# A nanobody against Rothia RNA polymerase subunit beta

The target comes from the beta subunit of Rothia DNA-directed RNA polymerase and may be a single domain of it: MSERERAETAQTQPEQQTQPEAQNQPEVGSQPGGLTPVERRILEVERRRFKHQGSKEKAIIAAGFTPIAYYQRLNVMLDDERVRAAAPQIIDVLRARRDTD

The starting binder is a nanobody of 124 residues: QVQLQESGGGLVQAGDSLRLSCAASGRGFSLYPMGWFRQAPGKEREFVAGIKAGSGRTHYADFVKGRFTISRDNVKNTVYLQMNSLKPEDTAVYYCAARLGFSRIASPEDAGYWGQGTQVTVSS

Predicted complex (target, then binder):
Amino acid sequence: MSERERAETAQTQPEQQTQPEAQNQPEVGSQPGGLTPVERRILEVERRRFKHQGSKEKAIIAAGFTPIAYYQRLNVMLDDERVRAAAPQIIDVLRARRDTD
Amino acid sequence: QVQLQESGGGLVQAGDSLRLSCAASGRGFSLYPMGWFRQAPGKEREFVAGIKAGSGRTHYADFVKGRFTISRDNVKNTVYLQMNSLKPEDTAVYYCAARLGFSRIASPEDAGYWGQGTQVTVSS
Repeated sequence: MSERERAETAQTQPEQQTQPEAQNQPEVGSQPGGLTPVERRILEVERRRFKHQGSKEKAIIAAGFTPIAYYQRLNVMLDDERVRAAAPQIIDVLRARRDTD
Repeated sequence: QVQLQESGGGLVQAGDSLRLSCAASGRGFSLYPMGWFRQAPGKEREFVAGIKAGSGRTHYADFVKGRFTISRDNVKNTVYLQMNSLKPEDTAVYYCAARLGFSRIASPEDAGYWGQGTQVTVSS
């Protein structure tokens, strides 16, 4: 099972086998190289393809965000080197869309 | 959600100028790439000009040839289209459009929100 698409079912991850509430990342919630659950949900939406803007907005809402809050947070994430280090390919694509062309 | 209302259209003669305005309501105007489109009778809606959120970078359809300028005012939540050297071929209903995201608007399929349109008529 690929880590990229685990949003809907069990993201968790990976880690794994503590079945109780320990899936809430028991070690340290803000390790330098890790993504928060919110950041992972945003990038999971960004990895999907949408034919229409309205379909993307529905996915954003289903992931738990208003569209404005979603894009405000994503804009901050694009300038955060910790986030880029964790997901460099998608962050570089999104930076190019924002900053060029 | 954003709602768009165009104004500034009218009847003018060839060579005249007009400035169209598009007032946006709702939160987050500065996050919306914006654009202008037009539709002449019997024709498909076509891209005229676009402006990105943030940087304000602009882009234009080839037929514009430097005659039109798009701009935005994030304090007034308004996008403008300054149209100079108008020609009868510019006669159309002009529509303001917006989307969310970082990609520019360059075709009707990119837009998530549309205004009602304002008529521009250029007589010879």

Numbering is sequential along each chain and follows no antibody scheme. All structures and effects here are computed predictions, untested by experiment.

The site is mostly helical. In CDR1, Leu31 and Tyr32 rest on target Gln72 and Ile68, respectively. Lys52 of CDR2 hydrogen-bonds to the backbone of target Arg97 and lies against target Asp101. In CDR3, Arg99 and the Leu100 backbone hydrogen-bond to target Gln53, and Tyr113 to target Glu57. Leu100 also covers target Pro67 and Tyr71, while Phe102 sits against target Leu74, Leu78, Arg97 and Arg98.

Each variant is compared with the parent sequence, the best design up to that point. Substitutions are always in the binder.

## The CDR3 loop and its neighbours

The first variant combines Arg104 to Pro, Pro108 to Ala and Gly112 to Thr. Arg104 grazes target Asp101, Gly112 grazes target Gln53, and Pro108 has no regular partner. Predicted affinity decreases. No reliable pose emerges, so contacts cannot explain the loss, though moving a proline could reshape the loop.

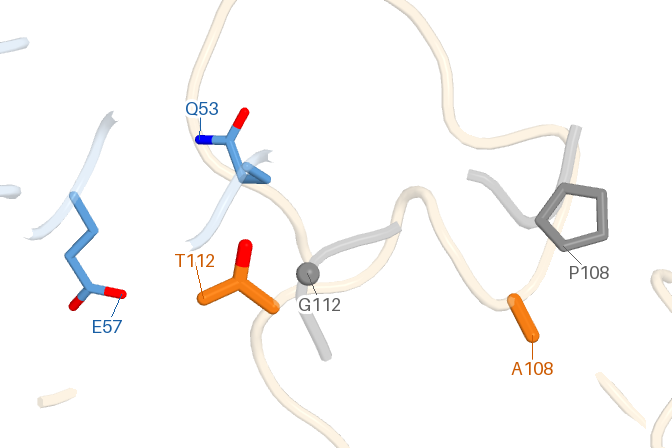
Gly112 to Thr and Pro108 to Ala with target Gln53 and Glu57, showing old side chains in gray, new ones in orange and target residues in blue. Only one of the repeated predictions is pictured each time, with dashes for its possible hydrogen bonds; the description keeps to bonds found in a majority of the models.

Pro108 to Ala and Gly112 to Thr now accompany Ala106 to Leu, another position without lasting target contact. Predicted binding is essentially unchanged. Leu106 and Ala108 stay off the target and Thr112 only brushes target Glu57, so the interface gains little.

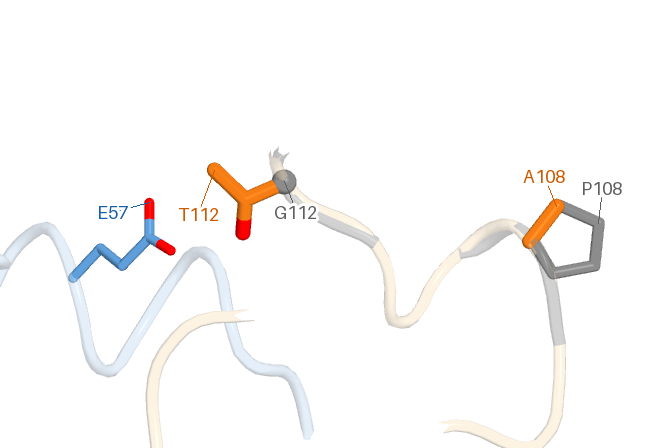
Gly112 to Thr and Pro108 to Ala with target Glu57, the old binder overlaid on the new pose.

Gly101 to Ile and Gly112 to Gln add side chains where the glycines just reach target Tyr71 and Gln53, respectively. The pair is predicted to impair binding, and the pose becomes uncertain. Position 101 lies between the interface residues Leu100 and Phe102, where a branched side chain may not fit.

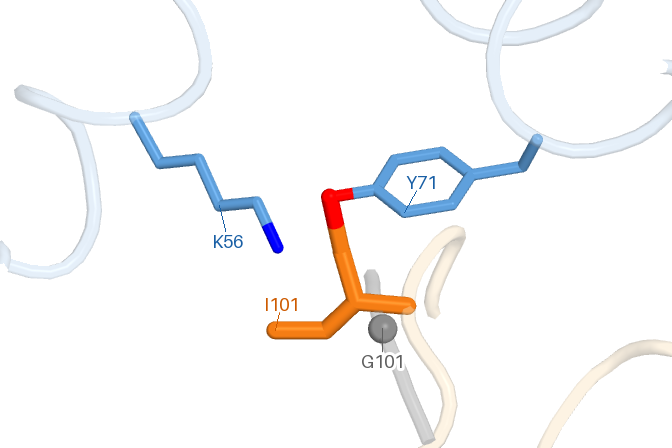
Gly101 to Ile with target Lys56 and Tyr71.

Next come Gly101 to Lys, beside target Tyr71, and Tyr113 to His, at the hydrogen bond to target Glu57. The modelled interface deteriorates sharply, leaving no dependable pose. Crowding at 101 or loss of the tyrosine hydroxyl could be responsible.

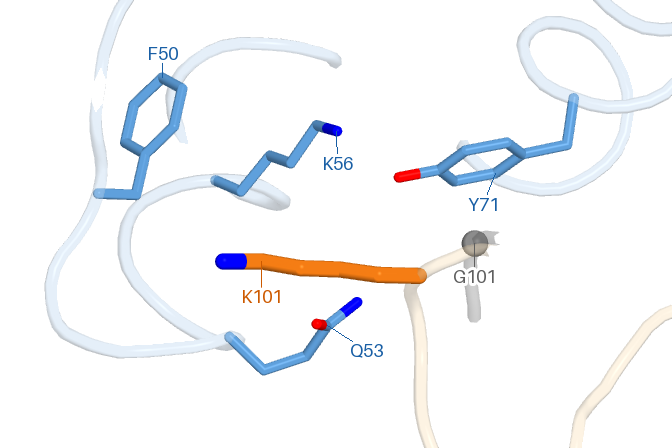
Gly101 to Lys with target Phe50, Gln53, Lys56 and Tyr71, the variant overlaid on the parent's pose.

Gly101 to Tyr is paired with Gly28 to Thr, at a CDR1 residue that skims target Ile68. The predicted effect is strongly negative, again without a trustworthy pose. Three chemically different replacements of Gly101 now share this result, suggesting a need for glycine's size or flexibility, although none was made alone.

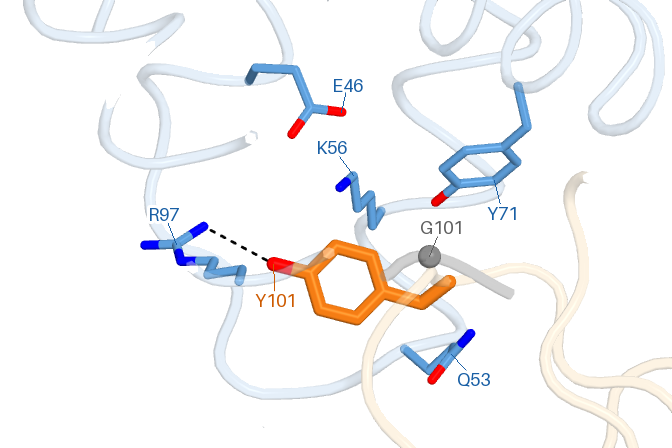
Gly101 to Tyr with target Glu46, Gln53, Lys56, Tyr71 and Arg97.

## Contacts across the three loops

Leu31 to Phe, Lys52 to Arg and Ser103 to Ile alter the packing on target Gln72, the bond to the target Arg97 backbone and a faint contact with that arginine, respectively. They are predicted to destabilize the complex. All three add bulk, but the pose is too uncertain to locate the problem.

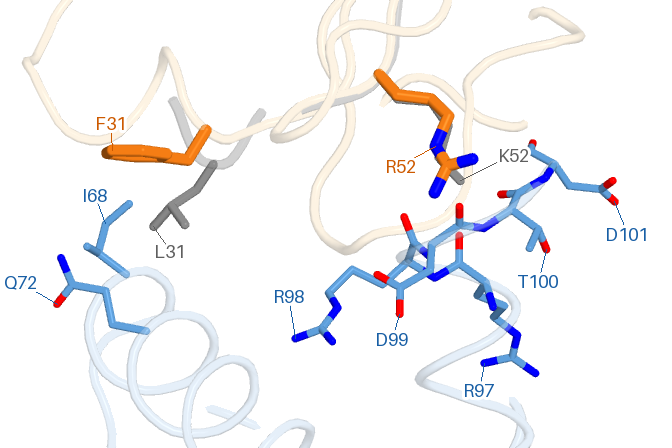
Lys52 to Arg and Leu31 to Phe, overlaid on the parent's pose, with target Ile68, Gln72 and Arg97 through Asp101.

Pro33 to Ala, at a CDR1 position with no steady contact, joins Arg104 to Pro and Gly112 to Thr, whose original residues graze target Asp101 and Gln53. Predicted affinity increases greatly, and this becomes the parent sequence.

Ala33 and Pro104 make no lasting contact, and Thr112 only brushes target Gln53 and Glu57. The gains lie elsewhere: binder Ser55 forms a backbone-to-backbone hydrogen bond with target Arg98, binder Arg57 settles on target Asp101, and binder Arg99 packs against target Gln53. Tyr113 loses its bond to target Glu57. The loops probably seat differently. The first variant shared two of these substitutions, which hints that Ala33, or keeping Pro108, matters to the combination.

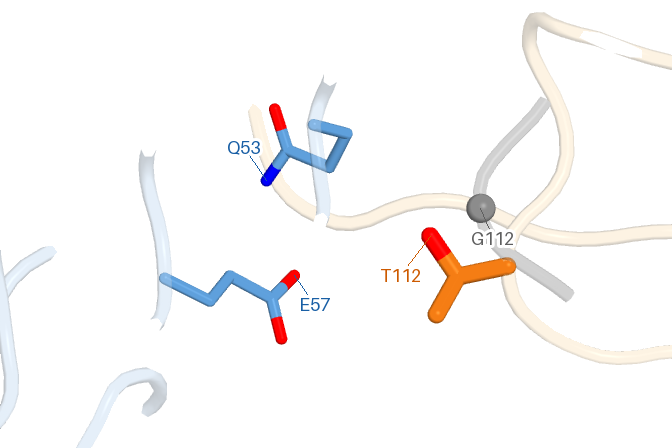
Gly112 to Thr with target Gln53 and Glu57.

On this new parent, Leu100 to Phe is combined with Glu109 to Phe. Leu100 covers target Pro67, Ile68 and Tyr71 and bonds through its backbone to target Gln53; Glu109 has no steady partner. The predicted effect is negative. Phe100 keeps the packing but loses the bond, while Phe109 reaches target His52 and bonds to the target Gln53 backbone. Tyr113 regains target Glu57, but binder Arg99 approaches target Lys56, and repulsion may help outweigh the gains.

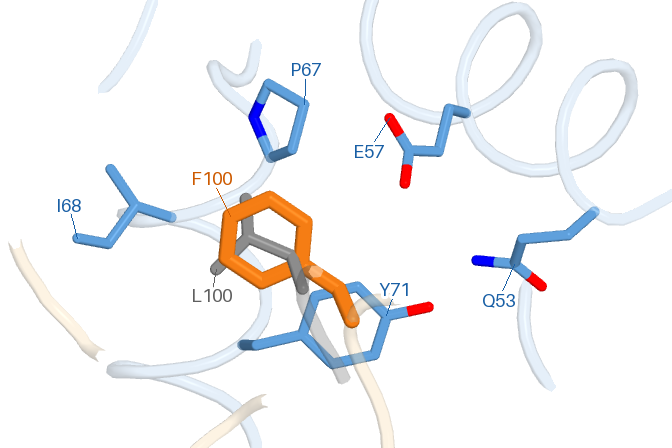
Leu100 to Phe with target Gln53, Glu57, Pro67, Ile68 and Tyr71.

Leu31, now against target Tyr71, Gln72 and Asn75, changes to Tyr, alongside Pro104 to Tyr and Glu109 to His at positions lacking regular contacts. The modelled interface deteriorates. Tyr31 keeps the same partners, Tyr104 meets target Asp101, His109 engages target His52 and Gln53, and Thr112 bonds to target Glu57. However, binder Arg57 leaves target Asp101 and binder Arg99 again nears target Lys56, changes that may cost more than the new contacts return.

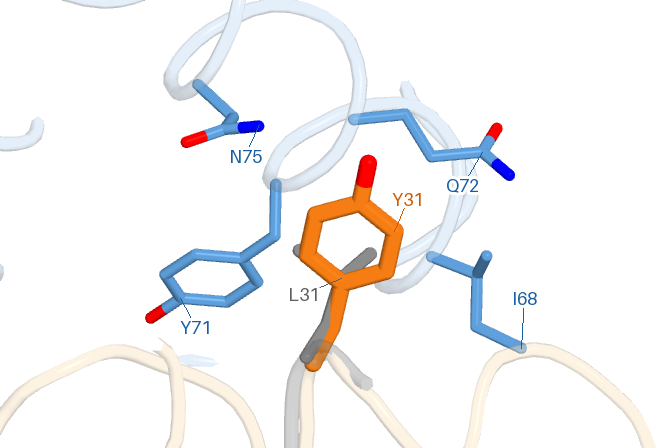
Leu31 to Tyr with target Ile68, Tyr71, Gln72 and Asn75.

Leu100 to Phe returns, at the target patch around Tyr71, with Phe102 to Ile, where the ring lies on target Asn75, Leu78, Arg97 and Arg98. Predicted affinity decreases steeply. Phe100 keeps its backbone bond this time, and Ile102 trades target Asn75 for Leu94. Binder Ser55 and Arg57 lose their hold on target Arg98, Asp99 and Asp101, suggesting that reshaping CDR3's hydrophobic pair displaces CDR2.

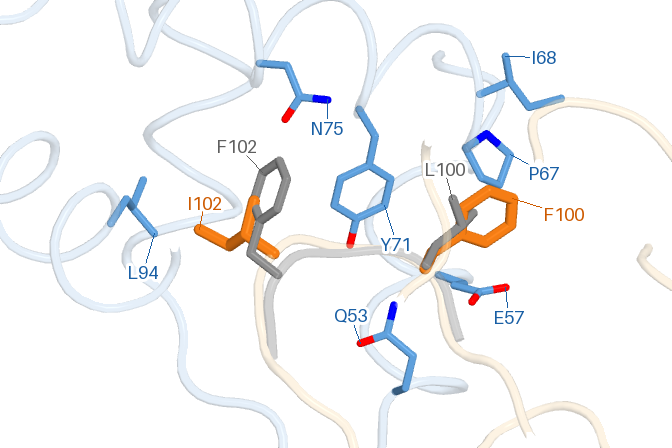
Leu100 to Phe and Phe102 to Ile with target Gln53, Glu57, Pro67, Ile68, Tyr71, Asn75 and Leu94.

Leu100 to Met and Gly101 to Leu change adjacent residues that both reach target Tyr71. They are predicted to impair binding severely, and no credible pose remains. This fits a need for glycine at 101, though methionine may contribute.

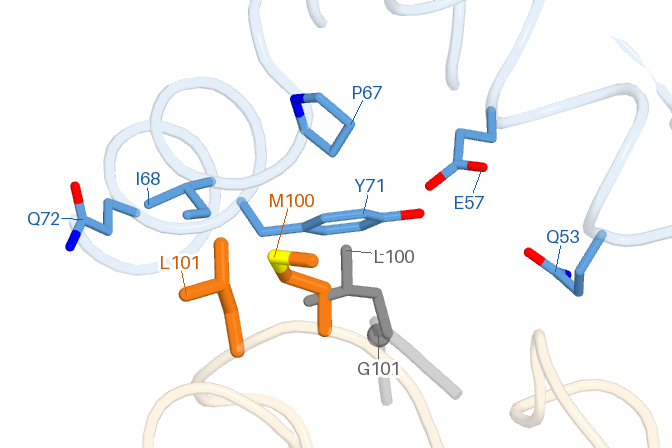
Leu100 to Met and Gly101 to Leu with target Gln53, Glu57, Pro67, Ile68, Tyr71 and Gln72.

## CDR2 and the target's C-terminal end, with the flanking loops

Lys52, which now bonds to the backbones of target Arg97 and Thr100, changes to Arg. With it come Leu31 to Phe, on the target helix around Gln72, and Asp110 to His, at a position without steady contact. The variant is predicted to destabilize the complex substantially. Phe31 keeps leucine's partners and His110 grazes target Gln53, but Arg52 loses the Thr100 bond. Lysine's compact ammonium group may bridge these backbone carbonyls better than a flat guanidinium.

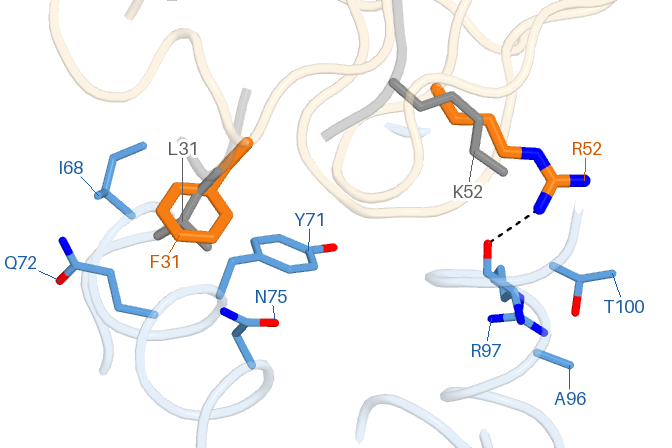
Lys52 to Arg and Leu31 to Phe with target Ile68, Tyr71, Gln72, Asn75, Ala96, Arg97 and Thr100.

Leu31 to Ile, at the same helix, is paired with Ser55 to Asp. The serine bonds to the target Arg98 backbone and rests on target Asp99. The predicted effect is large and negative. Ile31 gives up target Tyr71 and Asn75 for Ile68, while Asp55 loses serine's bonds and sits near target Asp99. Poorer packing and charge repulsion are both plausible causes.

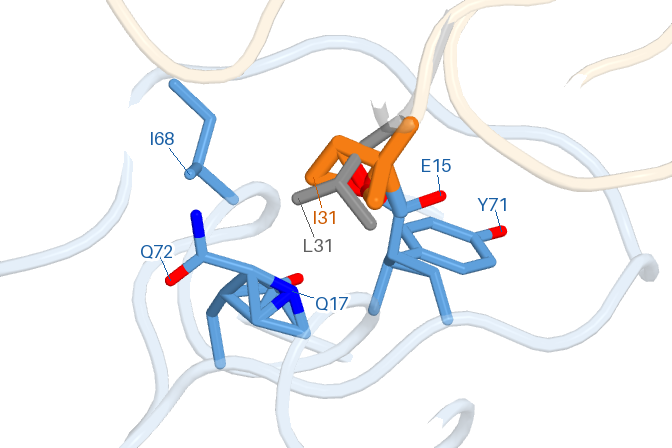
Leu31 to Ile with target Glu15, Gln17, Ile68, Tyr71 and Gln72, the old binder overlaid on the new pose.

Lys52 to Trp and Gly101 to Leu replace the donor to the target Arg97 and Thr100 backbones and the glycine beside target Tyr71. Predicted affinity decreases markedly, and the binder has no convincing placement. Added bulk at either position could account for this.

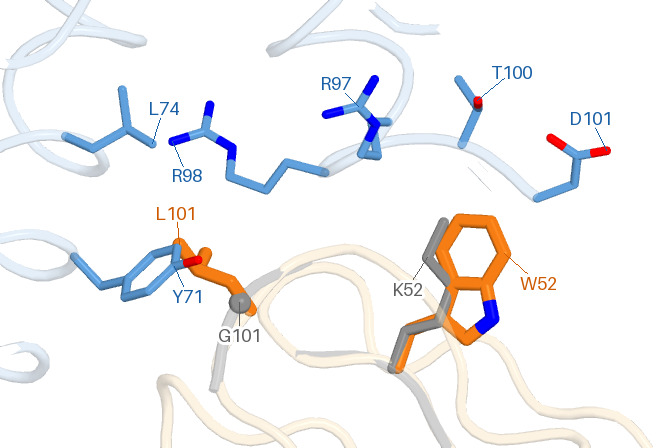
Lys52 to Trp and Gly101 to Leu, overlaid on the parent's pose, with target Tyr71, Leu74, Arg97, Arg98, Thr100 and Asp101.

Lys52 to Gln puts a neutral donor at those backbone bonds, while Arg27 to Glu reverses a CDR1 charge that skims target Ile68 and Gln72. Together they are predicted to impair binding. Glu27 remains peripheral, and Gln52 bonds only to target Arg97. As with arginine, the missing Thr100 bond may matter, as may the lost charge near the target's acidic end.

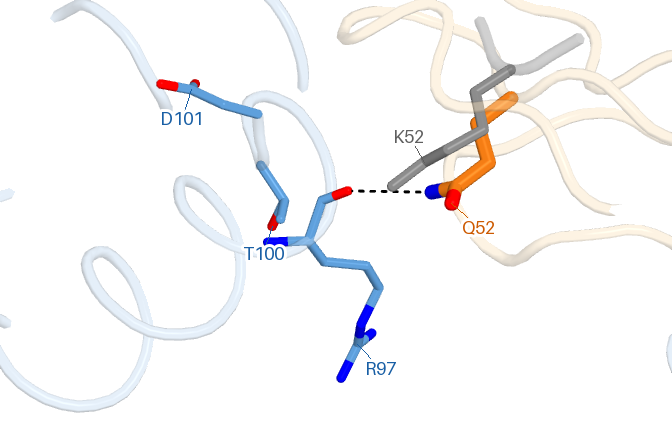
Lys52 to Gln with target Arg97, Thr100 and Asp101.

The next variant carries Ser55 to Trp, Arg57 to His and Thr112 to Ser. The original residues respectively engage target Arg98 and Asp99, lie on target Thr100 and Asp101, and brush target Gln53 and Glu57. The predicted effect is neutral. Trp55 bonds to target Asp99, and His57 to target Asp101 and the Asp99 backbone, apparently offsetting the lost Arg98 bonds. Ser112 stays marginal.

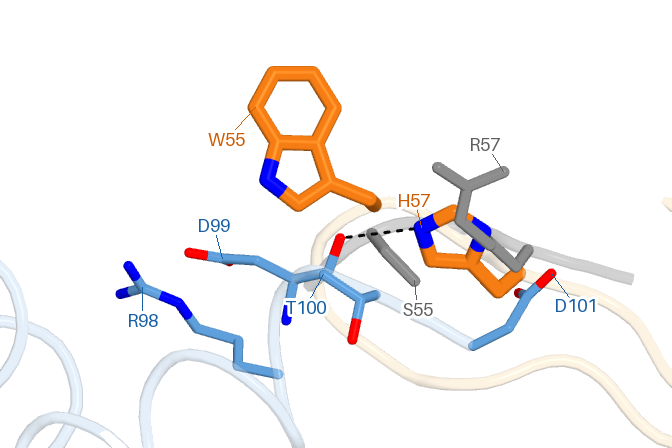
Arg57 to His and Ser55 to Trp with target Arg98, Asp99, Thr100 and Asp101.

## The target helix from Ile68 to Leu78

Leu31 to Ile, against target Tyr71, Gln72 and Asn75, now comes with Pro104 to Leu and Asp110 to Phe, both at positions without steady partners. The modelled interface deteriorates considerably. Leu104 stays clear, Phe110 skims target Gln53, and Leu100 loses its backbone bond to that glutamine. Ile31 again exchanges target Asn75 for Ile68, suggesting that its branching fits this helix less well.

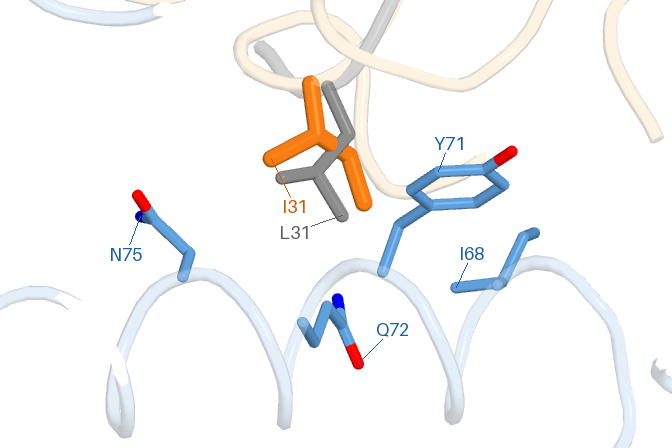
Leu31 to Ile with target Ile68, Tyr71, Gln72 and Asn75.

Phe102 to Tyr adds a hydroxyl among target Asn75, Leu78, Arg97 and Arg98, and Asp110 to Arg reverses a charge with no regular contact. Predicted affinity decreases sharply. Tyr102 bonds to target Asn75 but leaves Arg97, and Leu31 loses target Tyr71. Arg110 grazes target Phe50, Lys51 and Gln53, Glu109 meets target Lys51 and His52, and binder Arg99 nears target Lys56. The hydroxyl may shift the ring, and extra positive charge probably suits this basic region poorly.

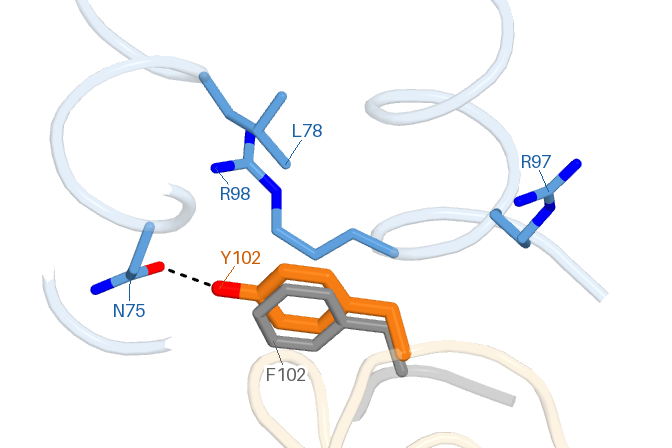
Phe102 to Tyr with target Asn75, Leu78, Arg97 and Arg98.

Arg27 to Tyr replaces the residue skimming target Ile68 and Gln72, together with Ala106 to Leu, which lies off the interface. The pair is predicted to improve binding and becomes the parent sequence. Tyr27 packs on both target residues and hydrogen-bonds to Gln72. Lys52 switches one backbone bond from target Thr100 to Asp101, and Glu109 meets target His52. Leu106 makes no steady contact and appeared earlier in a neutral variant, so tyrosine is the likelier contributor, though it is not tested alone.

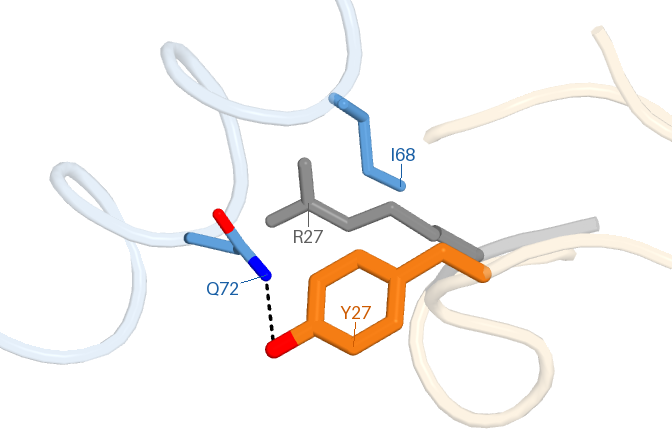
Arg27 to Tyr with target Ile68 and Gln72.

## What the target asks of a binder

The best design carries Arg27 to Tyr, Pro33 to Ala, Arg104 to Pro, Ala106 to Leu and Gly112 to Thr. Its interface is modelled with confidence, and its predicted binding is far better than the starting nanobody's.

Its sequence is: QVQLQESGGGLVQAGDSLRLSCAASGYGFSLYAMGWFRQAPGKEREFVAGIKAGSGRTHYADFVKGRFTISRDNVKNTVYLQMNSLKPEDTAVYYCAARLGFSPILSPEDATYWGQGTQVTVSS

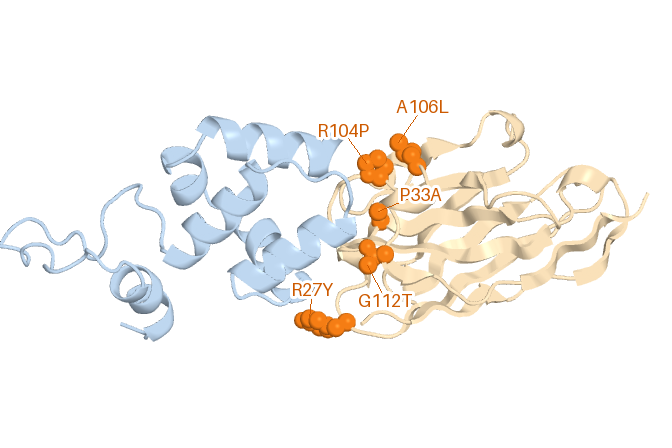
The whole final complex, with the target pale blue, the binder pale orange and side chains that differ from the start as orange spheres.

The predictions favor covering the target surface from Pro67 to Asn75 with tyrosines at binder positions 27 and 32 and leucines at 31 and 100. Binder Phe102 extends this packing to target Arg97 and Arg98, while binder Arg99 and the Leu100 backbone hold target Gln53. At the target's acidic end, the models prefer hydrogen-bond donors: lysine at binder 52 to bridge backbone carbonyls, with serine and arginine at 55 and 57, or about equally tryptophan and histidine. Ala33, Pro104 and Thr112 are best kept as a set that appears to position the loops.

Because substitutions came in groups, the cautions are inferences. The predictions disfavor a side chain at binder 101, replacing Leu31, Lys52, Leu100, Phe102 or Asp110, placing an acid beside target Asp99, and drawing binder Arg99 toward target Lys56. Extra contacts seem to help only when the central packing and the backbone hydrogen bonds are largely preserved.